The target is an ABM domain-containing protein, a small fold of helices and strands. Its binding site lies mainly along two helical stretches, with a strand and nearby loops contributing at the edges.

Target sequence: MIAVIFEVQPAAGQRQAYLDIAAGLYGQLQAMDGFLSVERFESLSTPGRLLSLSFWRDEAAVARWRALPQHRAAQTAGRAGVFSHYRLRVATVLRDYGLNERTEAPADSRASHAHPALPPDMNSL

Starting nanobody: QLQLVESGGGLVQAGGSMRLSCAASRNINFASVGWHRQAPGKQRELVAKILFDTTEYADSVKGRFTISRDNTKNTVYLQMNSLKVEDTAVYYCAAVADLFGRAYWGQGTQVTVSS

Backbone model:
Amino acid sequence: MIAVIFEVQPAAGQRQAYLDIAAGLYGQLQAMDGFLSVERFESLSTPGRLLSLSFWRDEAAVARWRALPQHRAAQTAGRAGVFSHYRLRVATVLRDYGLNERTEAPADSRASHAHPALPPDMNSL
Amino acid sequence: QLQLVESGGGLVQAGGSMRLSCAASRNINFASVGWHRQAPGKQRELVAKILFDTTEYADSVKGRFTISRDNTKNTVYLQMNSLKVEDTAVYYCAAVADLFGRAYWGQGTQVTVSS
Repeated sequence: MIAVIFEVQPAAGQRQAYLDIAAGLYGQLQAMDGFLSVERFESLSTPGRLLSLSFWRDEAAVARWRALPQHRAAQTAGRAGVFSHYRLRVATVLRDYGLNERTEAPADSRASHAHPALPPDMNSL
Repeated sequence: QLQLVESGGGLVQAGGSMRLSCAASRNINFASVGWHRQAPGKQRELVAKILFDTTEYADSVKGRFTISRDNTKNTVYLQMNSLKVEDTAVYYCAAVADLFGRAYWGQGTQVTVSS
């Protein structure tokens, strides 16, 4: 599973242009073979900075998405004045686990949260 | 919020031409914008869509209708040529400007093609 991590700072007055670009591509993105999910976040520490986090089956799926004419046009528009800054990272997901999905959790984390067991010395607290 | 207002509809003879306009309340140069139509008793159908430089058309209108955008006027156009009686419908402008892919719709404009 591949994570695509897109940090973007829209230029002054261009936040809505970025959101329109993302919205306009959503239908094509959902139709891509190997697309799994996307979510967008706003930075708490850097006002106006956005994060797009998407997950993909493999790098080949990401490469096909990047090569789409509509996606290339969106990147050209972004570089021409919609973005003041961006950074893109492509990463392999090593482990995928959650609050209830524990199979891929590290063995020490699985043991620690399987059942509440008080350490003998900590029981005196 | 995005507001869309259609204009340019009316009565036209078969074989005639008409241009519809969709004026937006803000810059939509980067939005996906489309024209849809609904004939009496039928479901709303996509007629034409524009996203950046890419255009799409329904098979029933290919070669007769042209969608275009004026980036300086926040306006999208539908040029309709060689009109047929079956093109009679309410025409709606729609824009995708929501991260969930939801469309914002205008009120519609009536196009009536007489034989």

Numbering runs sequentially along each chain, not by an antibody scheme. However plausible they look, all structures and binding effects here are computed, not measured.

At the start, the binder's CDR1 sets Arg26 against target Gln16 and into a salt bridge with Asp20. Binder Ala31 also meets that aspartate, while Phe30 covers target Ala17, Ile21, Ala77 and Val82. In CDR2, Leu51 touches target Gly24 and Gln70, Phe52 lies on target Ile21, Ala73 and Ala74, and Thr54 meets target Gln70. CDR3 puts Val96 on target Ala23 and Leu99 against target Leu19, Ala22 and Arg40.

The first round makes the swap F100V in CDR3, and predicted affinity is essentially unchanged. The phenylalanine only grazes target Tyr26, as does the valine, so the ring seems to contribute little. The starting sequence remains the working design.

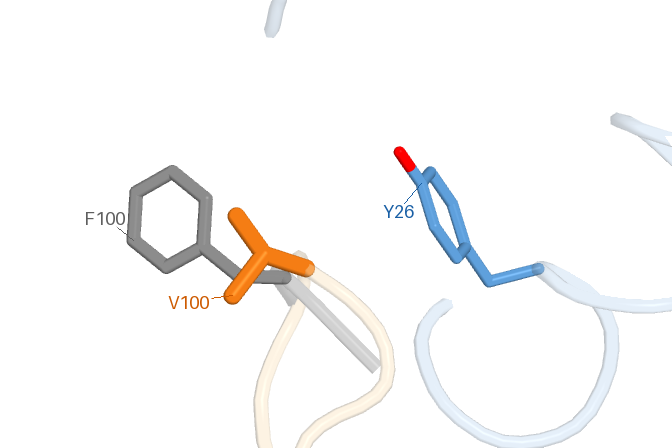
F100V beside target Tyr26, with the old side chain in gray, the new one in orange and the target in blue. The close-ups each come from a single predicted structure, whose polar contacts are dashed; the text counts only contacts that most of the models share.

Round two, R26S in CDR1, is predicted to diminish binding sharply. Serine has neither the charge to pair with target Asp20 nor the length to lie along Gln16, which may be why the nanobody can no longer be placed with confidence.

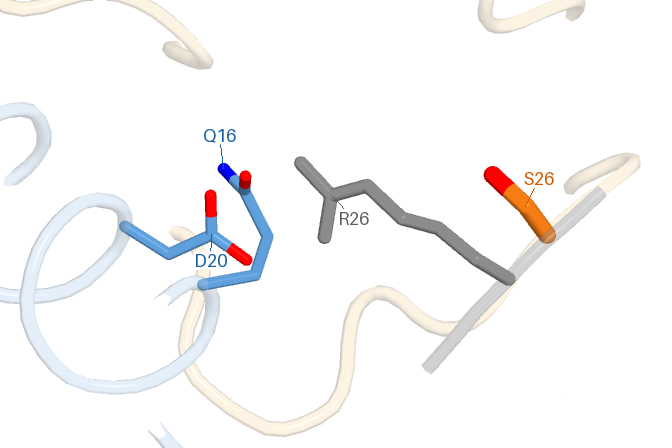
R26S with target Gln16 and Asp20.

Next comes F30Y, which is predicted to be tolerated. Tyrosine covers target Ala17, Ile21, Ala77 and Val82 just as phenylalanine does. This nonpolar patch apparently has room for a hydroxyl but no use for it, and the working design keeps Phe30.

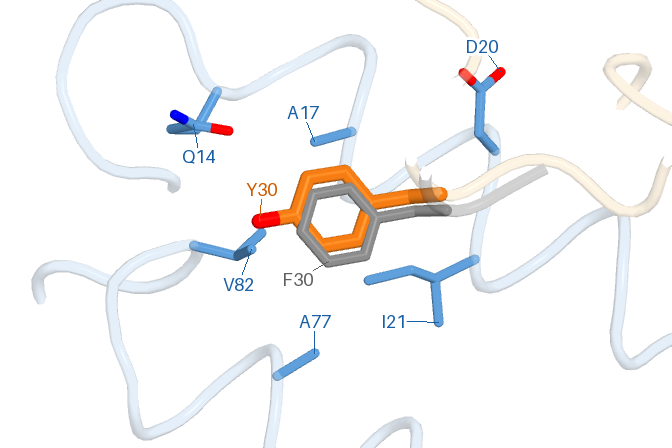
F30Y among target Ala17, Ile21, Ala77 and Val82.

With R26K in round four, predicted affinity decreases. Lysine keeps the positive charge and costs less than serine, yet gives no dependable pose. Charge alone seems insufficient: arginine's longer reach and flat guanidinium group probably fit target Asp20 and Gln16 better.

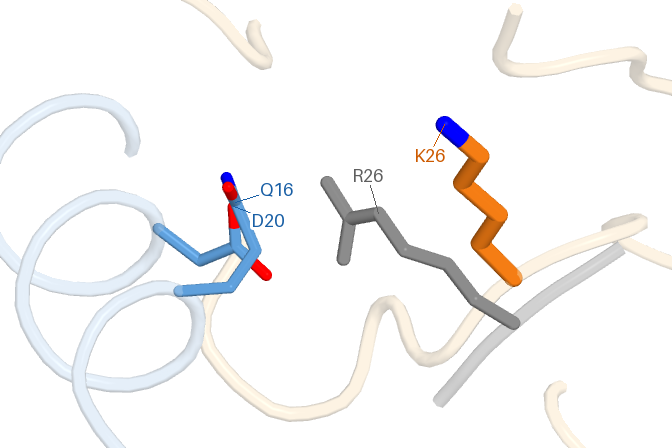
R26K with target Gln16 and Asp20.

Round five pairs I28R in CDR1 with L99Y in CDR3, and the variant is far less likely to bind, by the model. Binder Ile28 has no lasting target contact, whereas Leu99 fits against target Leu19, Ala22 and Arg40. Tyrosine may be too bulky there, but with no reliable pose and two simultaneous swaps, the cause stays open.

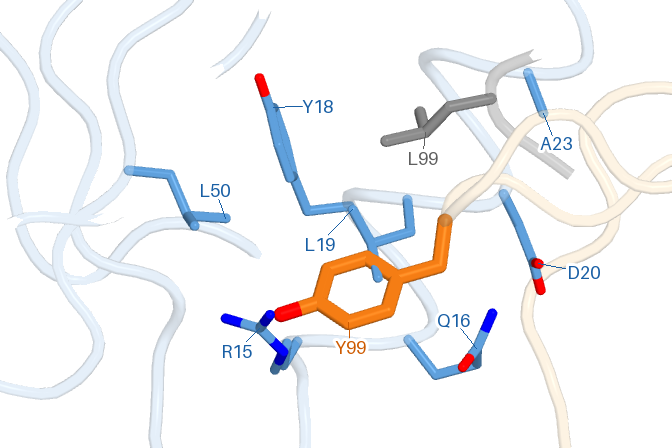
L99Y laid onto the earlier design's pose, near target Gln16, Leu19, Asp20 and Ala23.

In round six, A31D and A97V together are predicted to be severely damaging. No convincing complex emerges. Binder Ala31 rests on target Asp20, so an aspartate there would plausibly bring like charges together. Binder Ala97 in CDR3 skims target Asp20 and Ala23, where a branched valine could crowd the helix. Either swap could be responsible.

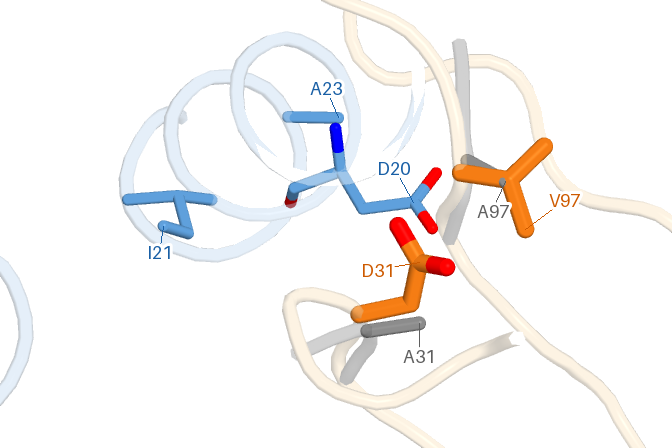
A97V and A31D laid onto the earlier design's pose, with target Asp20, Ile21 and Ala23.

Round seven combines I28L and F30M in CDR1, leaving predicted affinity about level. Leucine, like the isoleucine before it, finds no steady partner. Methionine keeps target Ala17 and Ile21 but gives up Ala77 and Val82, suggesting that partial coverage of this patch is enough. Neither swap is carried forward.

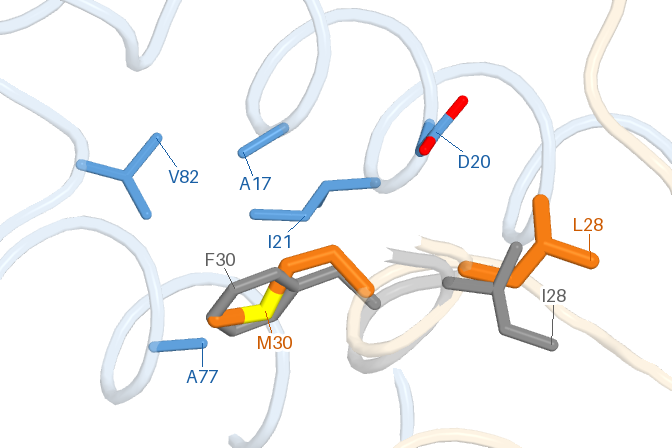
F30M and I28L with target Ala17, Ile21, Ala77 and Val82.

R26S returns in round eight alongside G101L in CDR3, and predicted affinity decreases steeply. Binder Gly101 only brushes target Tyr26, and the variant has no trustworthy pose to show what leucine does there. Since R26S alone already causes a large predicted loss, we learn little about G101L.

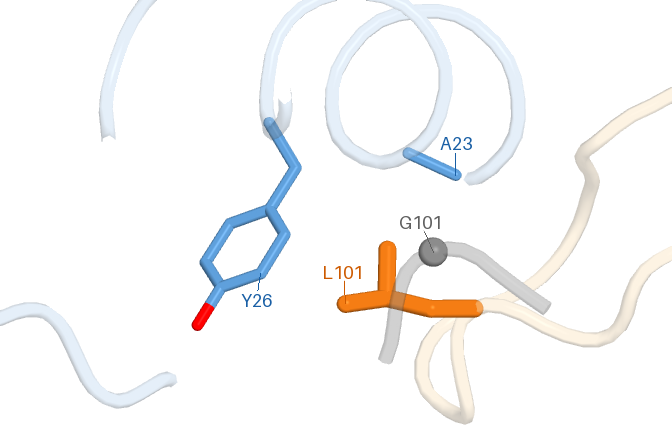
G101L near target Ala23 and Tyr26.

Round nine tries R26Y, which is predicted to diminish binding greatly. An aromatic ring could in principle lie against target Gln16, but it cannot replace the salt bridge to Asp20, and the nanobody's placement becomes uncertain.

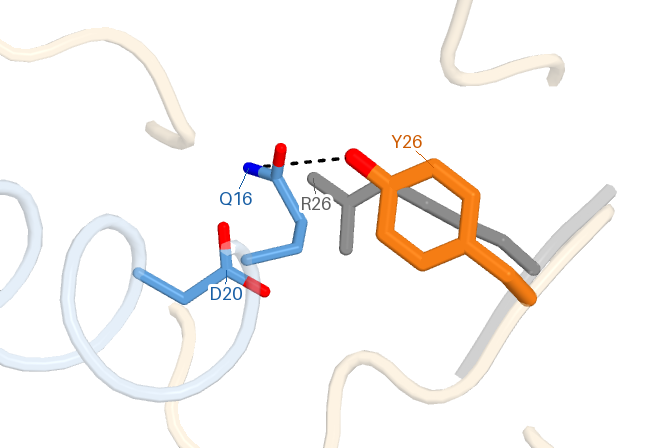
R26Y with target Gln16 and Asp20.

The tenth round's swap, D98F in CDR3, makes the nanobody much less likely to bind, by the model. The aspartate has only glancing contact with target Ala23 and the variant has no clear pose, so the contacts do not explain the loss. Perhaps aspartate supports the loop's shape, or the ring lacks room.

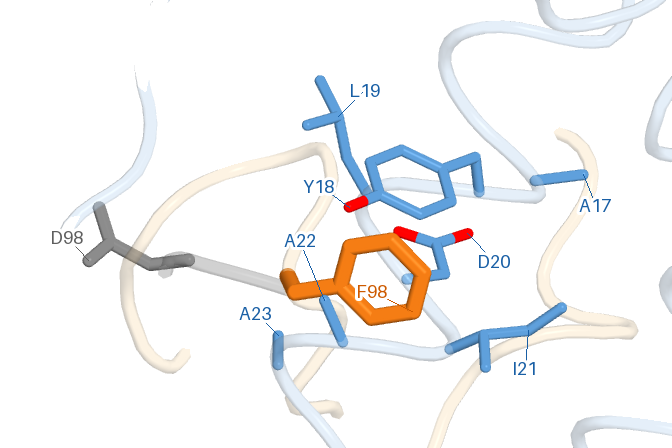
D98F laid onto the earlier design's pose, along target Ala17 through Ala23.

Round eleven joins T54S in CDR2 with D98V, a pair predicted to be highly damaging. Serine removes a methyl group from the residue touching target Gln70, valine removes the carboxylate near target Ala23, and no binding mode is well defined. Given round ten, losing binder Asp98 is the likelier cause, though T54S cannot be cleared.

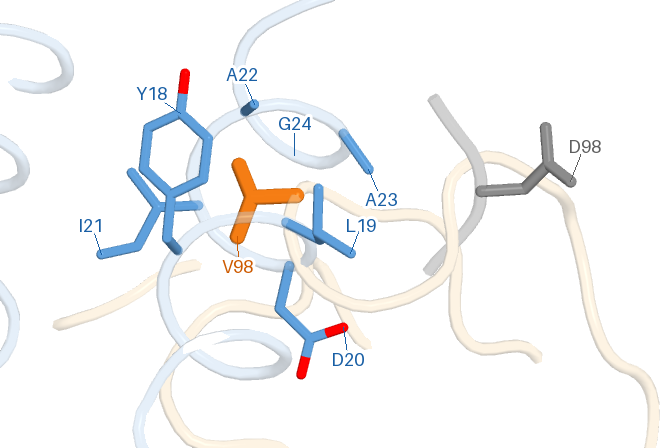
D98V laid onto the earlier design's pose, along target Tyr18 through Gly24.

With R26W in round twelve, predicted affinity decreases markedly. Tryptophan offers target Gln16 a broad surface but offers Asp20 no countercharge, and the complex cannot be modelled reliably. Every neutral replacement tried here fares worse than lysine, which suggests that both charge and arginine's shape matter. The working design is still the starting sequence.

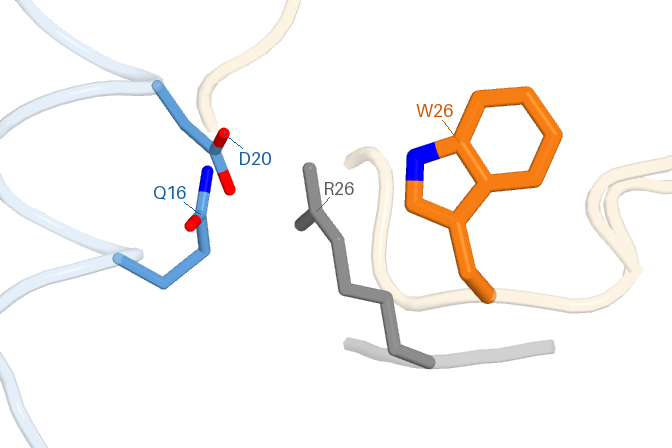
R26W with target Gln16 and Asp20.

Round thirteen brings T54V in CDR2 and V96P in CDR3, which together are predicted to boost binding. Binder Val54 keeps target Gln70 and adds Pro69, a natural partner for the methyl that replaces threonine's hydroxyl. Binder Pro96 stays on target Ala23 and may stiffen its loop. Elsewhere, binder Ser32 now meets target Gly24, Leu51 reaches target Leu25, and Glu56 hydrogen-bonds to target Gln70. The credit cannot be divided between the swaps, and both enter the working design.

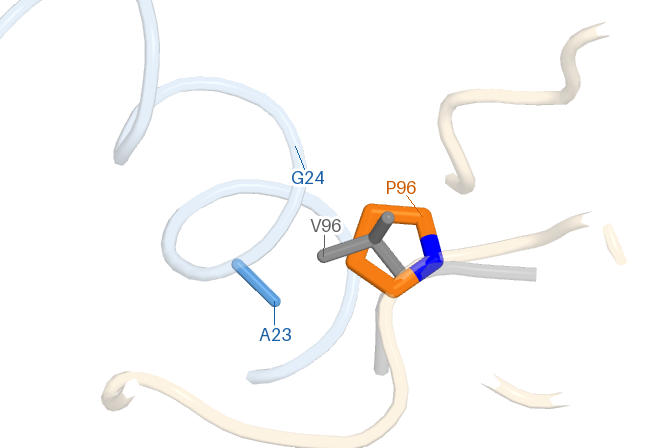
V96P with target Ala23 and Gly24.

In round fourteen, F30L and F100K are predicted to be tolerated, without benefit. Binder Leu30 retains only target Ile21 from the nonpolar patch. Meanwhile, binder Lys100 makes a backbone hydrogen bond with target Tyr26, and binder Glu56 gains a hydrogen bond to target Gln28. These changes may offset one another or may each matter little, and the working design stands.

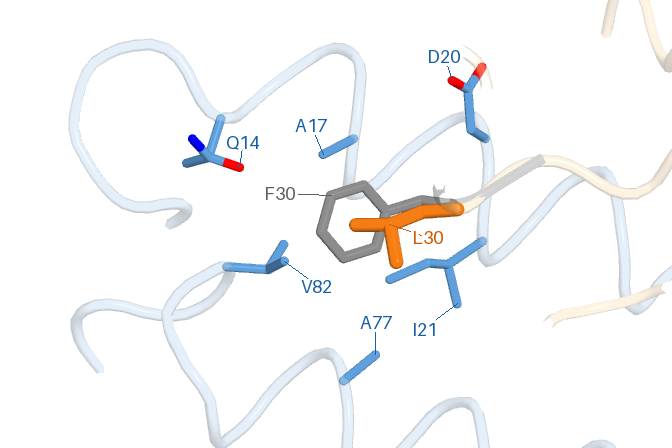
F30L among target Ala17, Ile21, Ala77 and Val82.

Round fifteen makes S32G in CDR1 and P96L in CDR3, and the pair is predicted to diminish binding. Without its side chain, binder position 32 nearly loses touch with target Gly24. Binder Leu96 lies on that glycine instead of target Ala23, and binder Leu51 meets it too. The new contacts seem not to repay the loss of the serine, the proline's rigidity, or both, and the swaps are dropped.

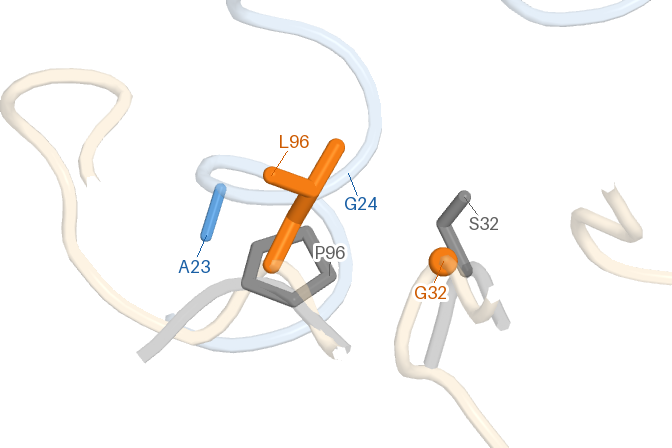
P96L and S32G with target Ala23 and Gly24.

Round sixteen makes the single swap L51F in CDR2, and predicted affinity increases. Where leucine touches target Leu25 and Gln70, phenylalanine holds both and extends over Ile21 and Gly24. A glycine leaves a shallow hollow on a helix, and a flat ring plausibly fills it well while reaching the nonpolar residues alongside. Phe51 joins the working design.

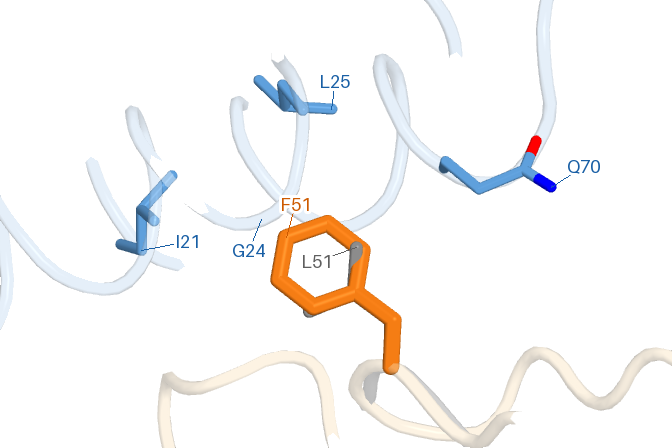
L51F with target Ile21, Gly24, Leu25 and Gln70.

F30Y and L99Q, in round seventeen, leave the nanobody about as likely to bind, by the model. Binder Tyr30 again reproduces phenylalanine's contacts. Binder Leu99, by now resting on target Ala22, Ala23 and Arg40, gives way to a glutamine that hydrogen-bonds to Arg40 and lies against target Tyr26, with a backbone hydrogen bond there as well. Polar contacts appear to substitute evenly for nonpolar ones, and neither swap is kept.

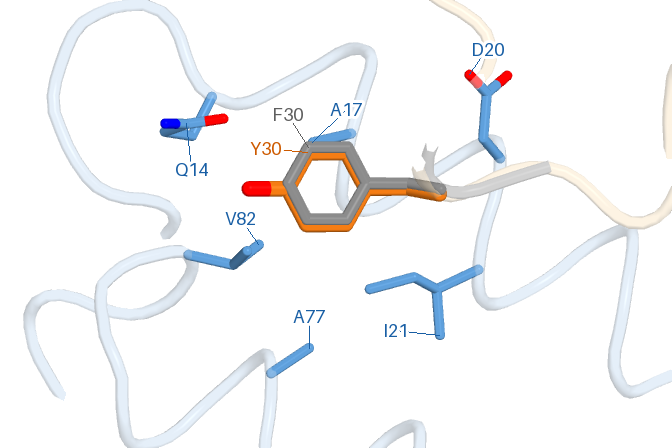
F30Y with target Ala17, Ile21, Ala77 and Val82.

Round eighteen couples A31M with L99Q, and predicted affinity holds roughly steady. Methionine rests on target Asp20 as alanine does, so a larger, flexible, neutral side chain seems to fit. Binder Gln99 again hydrogen-bonds with target Tyr26 and Arg40, here nestling against both. The working design is unchanged.

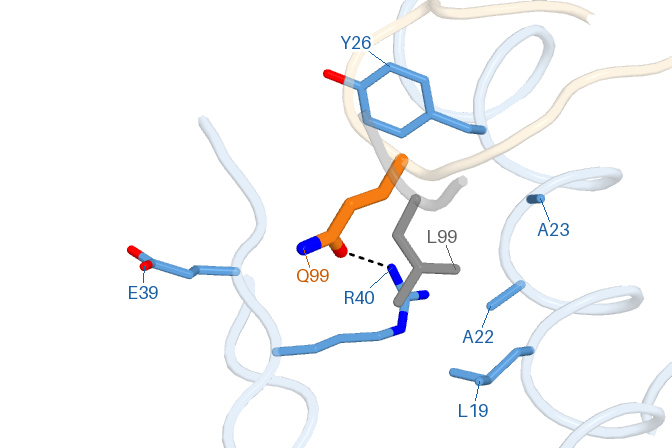
L99Q with target Ala22, Ala23, Tyr26 and Arg40.

The best design overall is the one from round sixteen, carrying L51F, T54V and V96P. By the model, it is far more likely to bind than the starting nanobody, though confidence in its interface is only moderate.

Final sequence: QLQLVESGGGLVQAGGSMRLSCAASRNINFASVGWHRQAPGKQRELVAKIFFDVTEYADSVKGRFTISRDNTKNTVYLQMNSLKVEDTAVYYCAAPADLFGRAYWGQGTQVTVSS

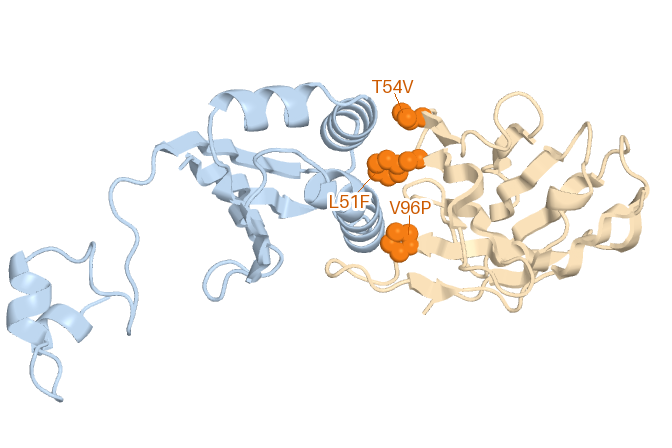
The whole final complex, with the target in pale blue, the binder in pale orange and the side chains from L51F, T54V and V96P as orange spheres.

For this target, the predictions favor a charged anchor beside a broad, mostly nonpolar contact surface. The anchor is arginine at binder position 26, paired with target Asp20, and even lysine falls short. In CDR2 they favor phenylalanine at 51, spanning target Ile21, Gly24, Leu25 and Gln70. Binder Phe52 bridges the helices next to it and Glu56 hydrogen-bonds to target Gln28 and Gln70, though neither binder residue is tested by a swap. Valine at binder 54, against target Pro69, and proline at 96, on target Ala23, are favored as a pair.

Other binder positions look more forgiving, often on the evidence of paired swaps. Position 30 accepts aromatic or sizeable aliphatic side chains that keep touch with target Ile21, 31 takes alanine or methionine, 99 takes leucine or glutamine, and 100 accepts quite different chemistries. The predictions argue most clearly against replacing binder Arg26 or making Asp98 hydrophobic, even though the latter scarcely meets the target. More tentatively, they disfavor a negative charge at binder 31, added bulk at 97, tyrosine at 99, and the combined loss of Ser32 and Pro96.